# Editing a minibinder against quinol monooxygenase YgiN

The target was the quinol monooxygenase YgiN from Bacteroidota: MSNDSKPVTVLITSRIKPGKMETAKFELDTVIKTVIERESACQGIQVYDNPDDPQQLLIIEKWNSKDIFLGPHMQEPHMIAFMKVAESFLDGKAAFTFWNEVLSTT

The starting binder was an 81-residue minibinder: GFEEAIKEAEEEFKKKPSAVNGAKVVDLAMKYEGKEEERLKVLKRFFKQLKEVRPDLYEIYLEHIKEFPYGEEVYEEIKKQ

This is the structural model for those sequences.
Amino acid sequence: MSNDSKPVTVLITSRIKPGKMETAKFELDTVIKTVIERESACQGIQVYDNPDDPQQLLIIEKWNSKDIFLGPHMQEPHMIAFMKVAESFLDGKAAFTFWNEVLSTT
Amino acid sequence: GFEEAIKEAEEEFKKKPSAVNGAKVVDLAMKYEGKEEERLKVLKRFFKQLKEVRPDLYEIYLEHIKEFPYGEEVYEEIKKQ
């Protein structure tokens, strides 16, 4: 294997407890900014809500590699802090899927 | 410097008291290689603020401190206040 830096797109789907969406967005705002500031392997993060489901969030993240996302990223102090508070607003477990970008206009 | 970084982190938490911003204060203070009394002063001040602003984070950060070198001593000093 000659290339450990194969880019990956991570789709993270979450359900947020009723009444906790503002809390979730509040906590997410600082963690995603901290990721961009401190983790050069992260190429970008976008957070979406669903106008047809007020409990749903979709987070799309682009990373230099899946191994960095699953390993060092998850061990960062800001990620540990965020995940602990996330227990208070998540309704169940977040789901993660990993994708290769095959076509792009950007 | 260290004191500037700590002051900036404390100001960020005051403006926006998120879990990540609070953890930044704790992490910077615990990594300070300088004076132990200065570190403890910062942390005692911060934990008083936590009780008023984000009491839900108090125990989380207090347990987190134990993961650092010499963290048990700092943990005990903060619990005493």

The site lay mainly on two helical stretches of the target. One, from F26 to R38, mixed nonpolar side chains and threonines with the acidic E27 and D29 and the basic K33 and R38. The other, from P77 to V85, was largely nonpolar apart from H78 and K84. The binder faced them with helix 2, helix 4 and nearby loops.

Every structure and outcome here was predicted, and none was measured. Each design was made from, and compared with, the best one so far, called the baseline.

## 1. K16Y, S18G and V20W

Binder K16 lay against target F26, D29 and T30, forming a salt bridge with D29. Binder S18 hydrogen-bonded to target T30, and V20 nestled among target T30, V31, T34 and H78. Predicted binding after the three edits was sharply reduced, and the starting design remained the baseline.

The variant had no reliable placement on the target. Lost polar contacts or the bulk of tryptophan could have been responsible, but their effects could not be separated.

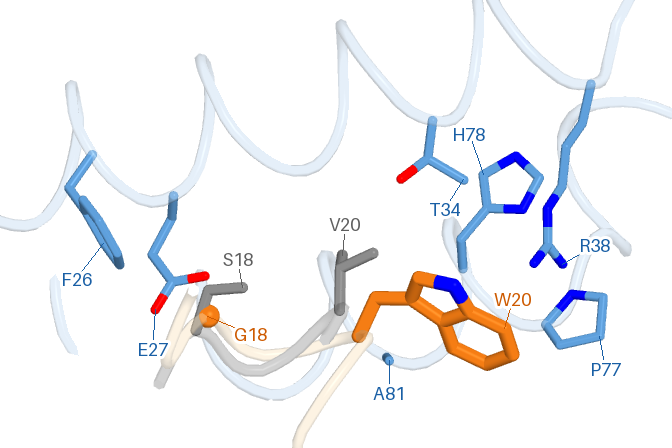
V20W and S18G near target F26, E27, T34 and H78, with old side chains gray, new ones orange and target residues blue. The close-ups each come from a single predicted structure, whose polar contacts are dashed; a bond that most other predictions lack is treated as absent in the text.

## 2. Y61L

Y61, in binder helix 4, had no lasting contact with the target. Y61L strengthened predicted binding and entered the baseline.

Leucine made no steady contact either, but binder K24 now hydrogen-bonded to target T34 and rested against T34 and R38. The benefit was probably indirect, perhaps through a change in how the binder's helices settled together.

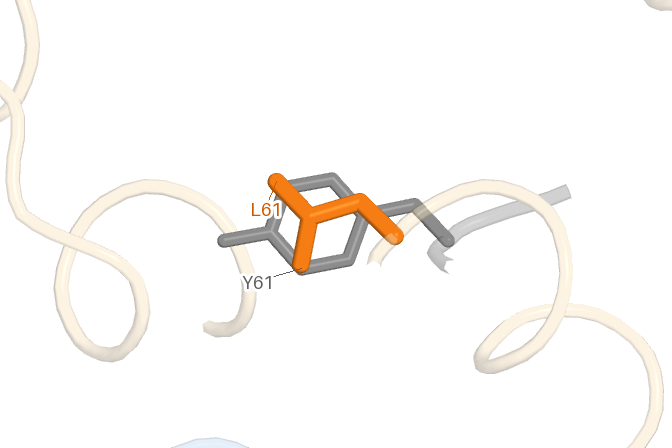
Y61L, with no target residue close enough to be drawn.

## 3. R54D

R54, in a binder loop, formed a salt bridge with target E27. The computed affinity of the R54D variant came out far behind the baseline, and the edit was dropped.

No dependable binding arrangement emerged. Aspartate removed the positive charge that paired with target E27, a likely cause, and may have added repulsion.

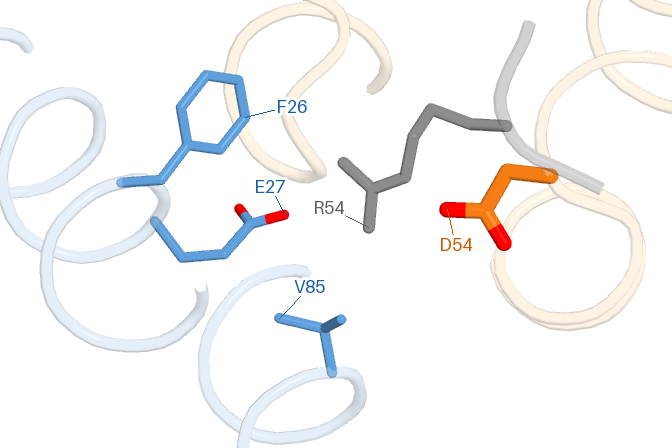
R54D with target F26, E27 and V85.

## 4. A23S

A23, in binder helix 2, only grazed target A81. After A23S, modelled binding was reduced, so alanine stayed.

Serine grazed the same residue, while binder K24 lost its packing against target T34. A hydroxyl is costly to shield from water without a hydrogen-bond partner, which may have counted against it beside a nonpolar residue.

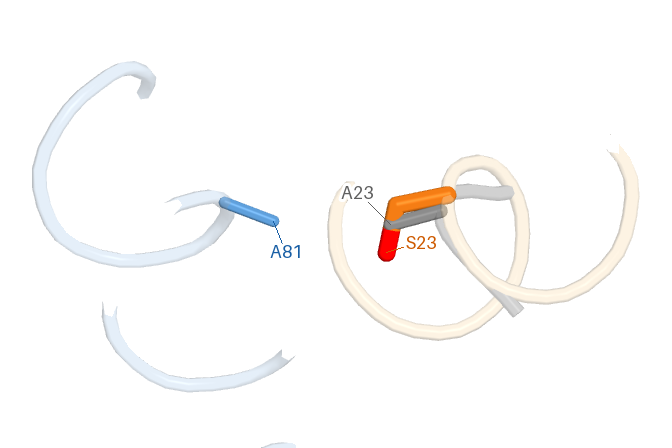
A23S beside target A81.

## 5. K16R

Binder loop residue K16 touched target F26 and T30 and paired with D29. K16R weakened predicted binding and was set aside.

Arginine kept the salt bridge and the F26 contact but lost T30. Binder H64 gained a hydrogen bond to target K84, yet binder V20 and K24 both left target T34. The broader side chain may have nudged helix 2 out of position despite preserving the charge.

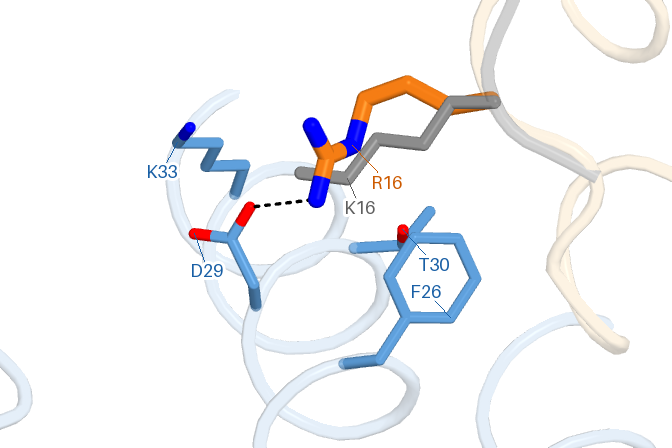
K16R with target F26, D29, T30 and K33.

## 6. E63R

E63, in binder helix 4, made only glancing contact with target K84. In predicted affinity, the E63R variant fell behind the baseline and was not kept.

Arginine's contact was just as marginal, and binder K24 stopped packing against target T34 and R38. Swapping a negative charge for a positive one near a target lysine was plausibly unfavorable.

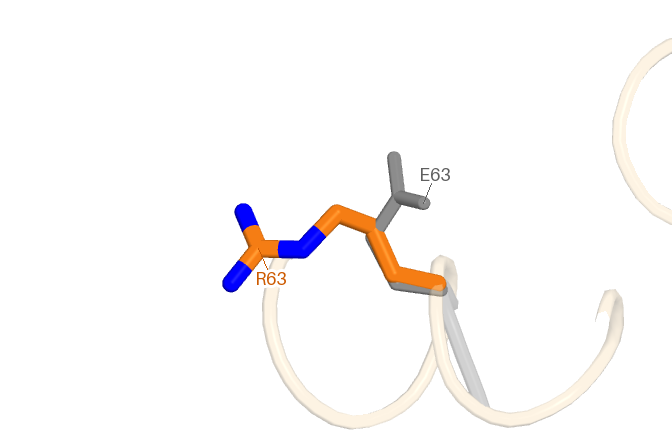
E63R, with no target residue near enough to appear.

## 7. G1S, I6V and E67N

Binder G1, at the chain's start, and I6, in helix 1, had no persistent target contacts, whereas E67, in helix 4, formed a salt bridge with target K84. Computed binding improved after these edits, and all three were carried forward.

S1 and V6 stayed off the interface, and N67 merely brushed target I80. The contacts did not explain the gain, and no single edit could be credited.

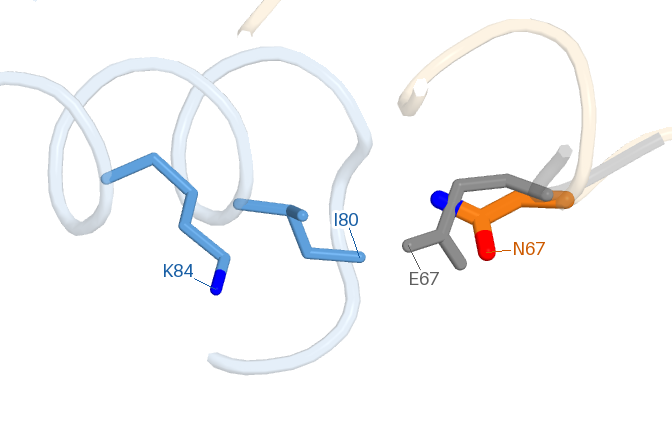
E67N with target I80 and K84.

## 8. A19I

A19, in binder helix 2, touched target V85 and made a backbone hydrogen bond to target E27. A19I weakened modelled binding, leaving the baseline as it was.

Isoleucine kept both interactions and added packing against target E27 and A81. However, binder V20 lost target F82, and binder L57 lost target V85. The larger residue seemed to gain contacts at its neighbors' expense.

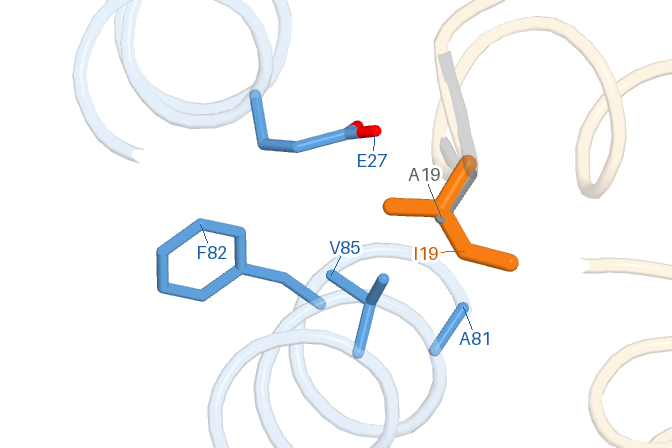
A19I among target E27, A81, F82 and V85.

## 9. N21L

N21, in binder helix 2, rested against target T30. The predicted affinity of the N21L variant trailed the baseline by a wide margin, so asparagine was retained.

Leucine still reached T30, but binder V20 no longer did, and binder K24 lost its hydrogen bond and packing with target T34. The small polar amide may have helped seat helix 2 in a way leucine could not.

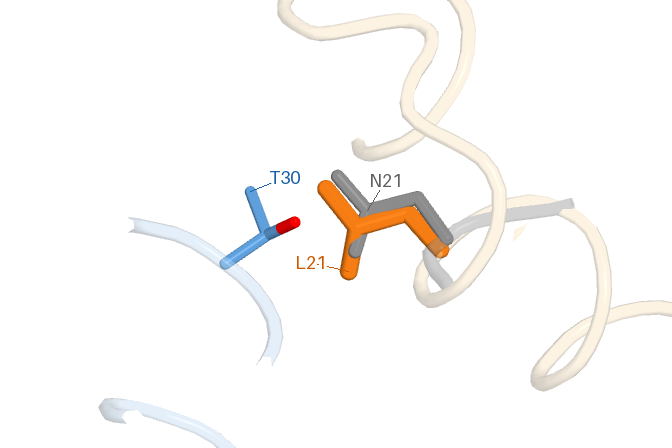
N21L beside target T30.

## 10. V20F

V20, in binder helix 2, was surrounded by target T30, V31, T34, H78 and F82. After V20F, expected binding was greatly reduced, and the edit was discarded.

The complex could not be modelled with confidence. Valine sat where the target's two helical stretches met, and an aromatic ring was probably too large for that space.

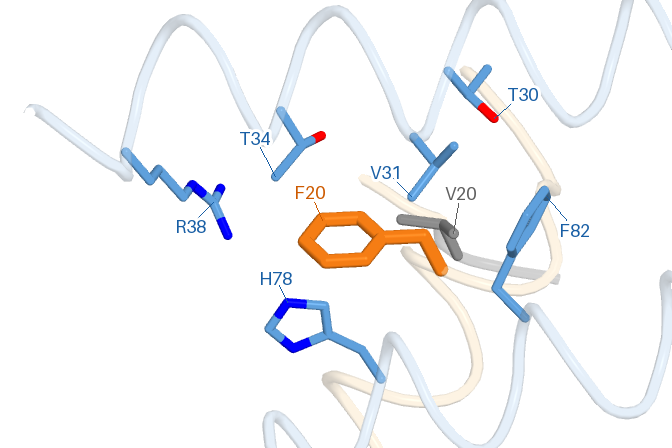
V20F among target T30, V31, T34, H78 and F82.

## 11. D27E

D27, in binder helix 2, leaned on target P77. D27E strengthened computed binding and joined the baseline.

Glutamate kept that contact and formed a salt bridge with target R38, which binder K24 ceased to pack against. Binder H64 also gained target I80 and A81. The extra methylene probably let the same negative charge reach a partner.

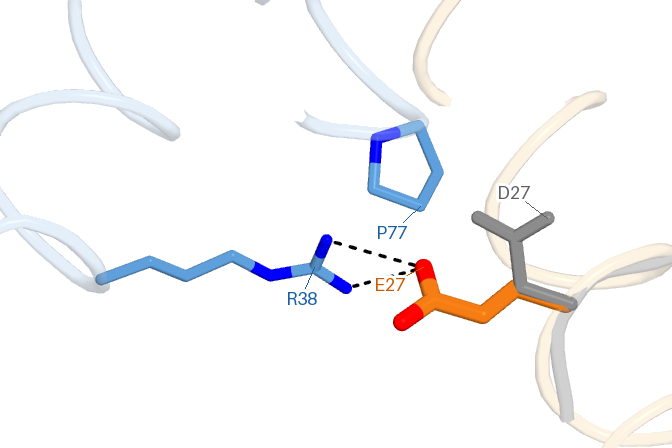
D27E with target R38 and P77.

## 12. R54F

Binder R54 still paired with target E27. Set against the baseline, the R54F variant came out far behind in modelled affinity and was rejected.

Its position on the target was uncertain. Since a neutral ring and an acid both fared badly here, loss of the salt bridge was a simpler explanation than repulsion alone.

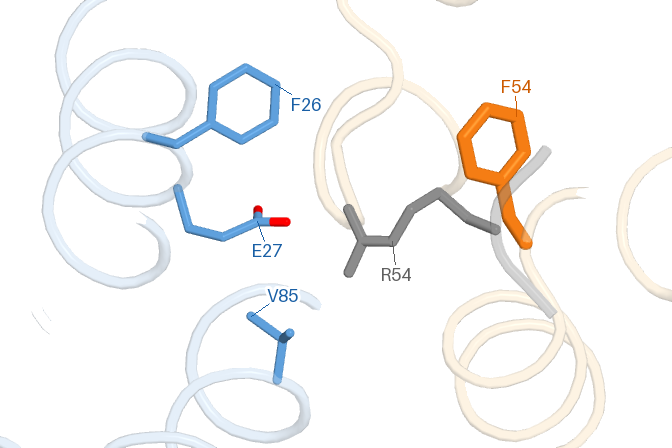
R54F with target F26, E27 and V85.

## 13. V20Q, N21Q and E27W

Binder V20 sat between the target's helical stretches, N21 touched target T30, and binder E27 engaged target R38 and P77. Predicted binding after these edits dropped steeply, and none was kept.

No trustworthy contacts could be read. Placing a longer, polar residue at position 20 and removing the charge at position 27 were both possible causes.

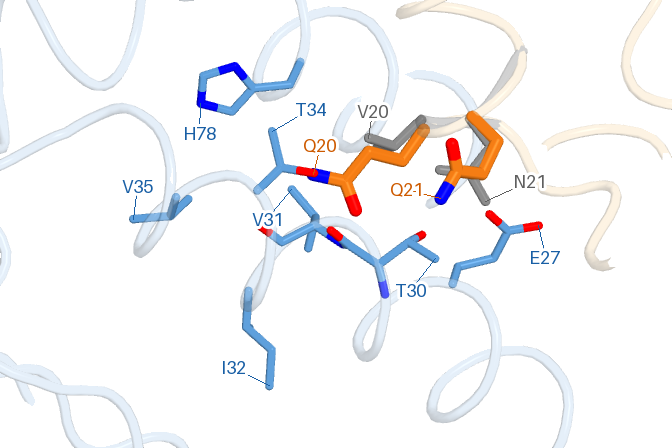
V20Q and N21Q, laid onto the earlier design's pose, near target T30, V31, T34 and H78.

## 14. P17E, E27P and N67D

Binder loop residue P17 lay against target F26, binder E27 paired with target R38, and N67 skimmed target I80. Together, the edits greatly weakened predicted binding, and the baseline stood.

The binder found no convincing placement. Proline could have disrupted helix 2 while removing its salt bridge, though either new acid might also have contributed.

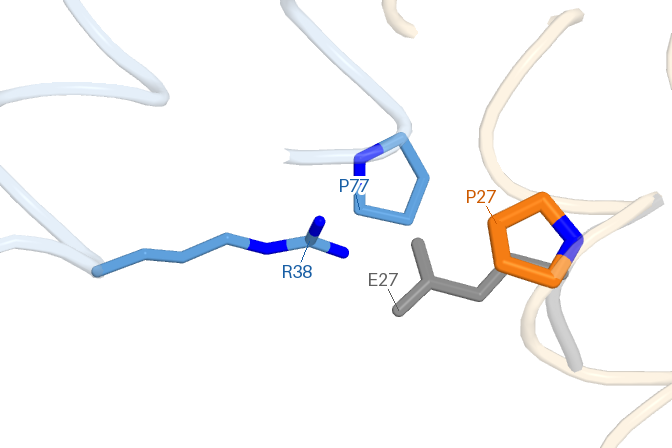
E27P, overlaid on the earlier design's pose, with target R38 and P77.

## 15. A19I, V20H and H64F

Binder A19 contacted target E27 and V85, V20 occupied the space around target V31 and H78, and H64 touched target P77, I80 and A81. The variant's computed affinity finished far behind the baseline, so all three edits were dropped.

Its binding geometry was unresolved. A19I and a ring at position 20 had each been unfavorable alone, suggesting crowding, while the effect of H64F remained unknown.

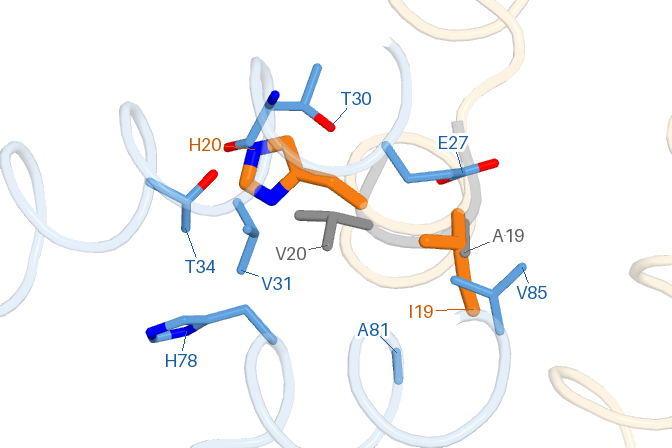
V20H and A19I, placed on the earlier design's pose, near target E27, T30, H78 and V85.

## 16. H64L

H64, in binder helix 4, lay across target P77, I80 and A81. Modelled binding improved after H64L, and this design became the baseline.

Leucine touched P77 and I80. Binder A19 gained target A81 and binder K24 returned to target R38 despite their like charges, while binder V20 lost target F82. A hydrocarbon side chain probably suited this nonpolar patch better than histidine's polar ring.

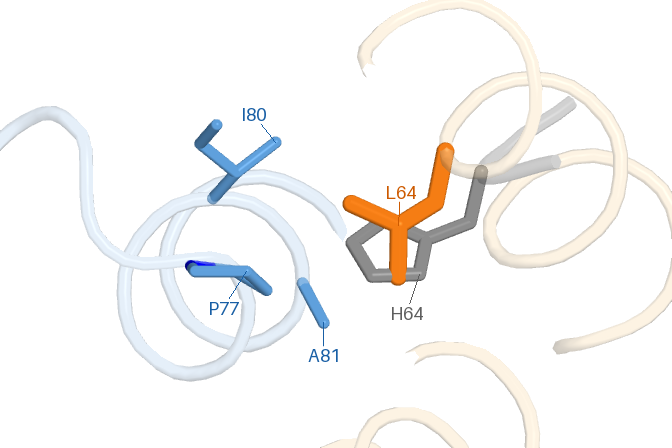
H64L with target P77, I80 and A81.

## 17. K24R

K24, in binder helix 2, hydrogen-bonded to target T34 and lay against T34 and R38. K24R left predicted binding about unchanged, and lysine stayed.

Arginine remained beside the positive R38 but lost T34, and binder K16 lost its packing against target D29. The contacts did not explain the even result, which suggested that the T34 hydrogen bond was dispensable.

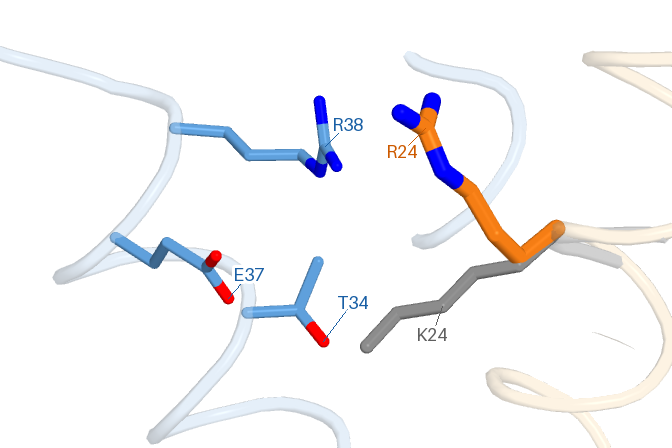
K24R with target T34, E37 and R38.

## 18. A19R

Binder A19 now touched target A81 and V85, with its backbone still bonded to target E27. The expected affinity of the A19R variant came out far behind the baseline, and alanine was kept.

No credible complex resulted. Although arginine could in principle pair with target E27, this outcome and that of A19I both pointed to limited room.

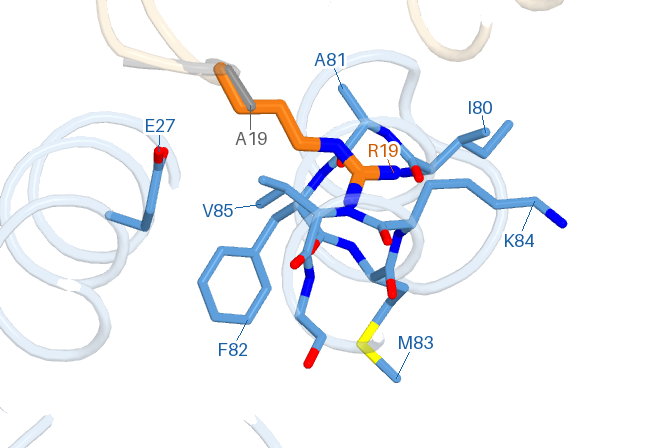
A19R, laid onto the earlier design's pose, near target E27, A81, F82 and V85.

## The resulting binder

Design 16 was the best overall, with predicted binding far better than the starting design's. It carried G1S, I6V, D27E, Y61L, H64L and E67N.

Its sequence was: SFEEAVKEAEEEFKKKPSAVNGAKVVELAMKYEGKEEERLKVLKRFFKQLKEVRPDLYEILLELIKNFPYGEEVYEEIKKQ

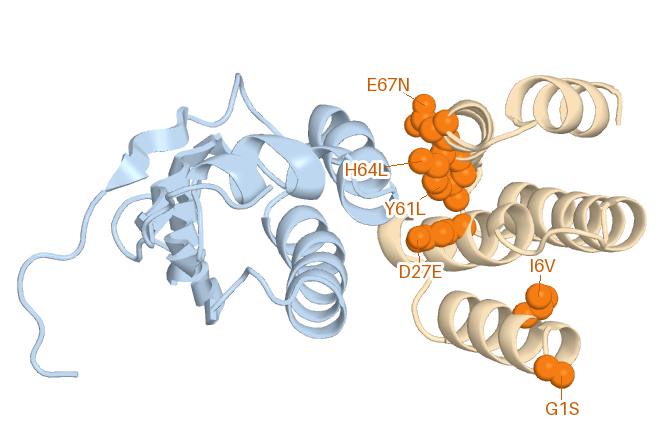
The whole final complex, with the target pale blue, the binder pale orange and side chains that differ from the start as orange spheres.

## What this target wants from a binder

The predictions favored small nonpolar residues at the center of the interface: binder A19 against target A81 and V85, and binder V20 among target T30, V31, T34 and H78. Nearby, asparagine was preferred to leucine at binder position 21, and alanine to serine at 23. Binder K16, P17 and S18 covered target F26 and T30.

Around this core, the models favored complementary charges of suitable reach: binder K16 with target D29, binder R54 with target E27, and binder E27 with target R38. Position 24 tolerated lysine or arginine. On helix 4, leucine was favored at 64, facing target P77 and I80, and at 61, without direct contact. Binder L57, I60 and F68 completed the nonpolar face but were never varied.

The predictions argued most strongly against bulk at binder positions 19 and 20, leucine at 21 and loss of the positive charge at 54, and more moderately against arginine at 16 or 63.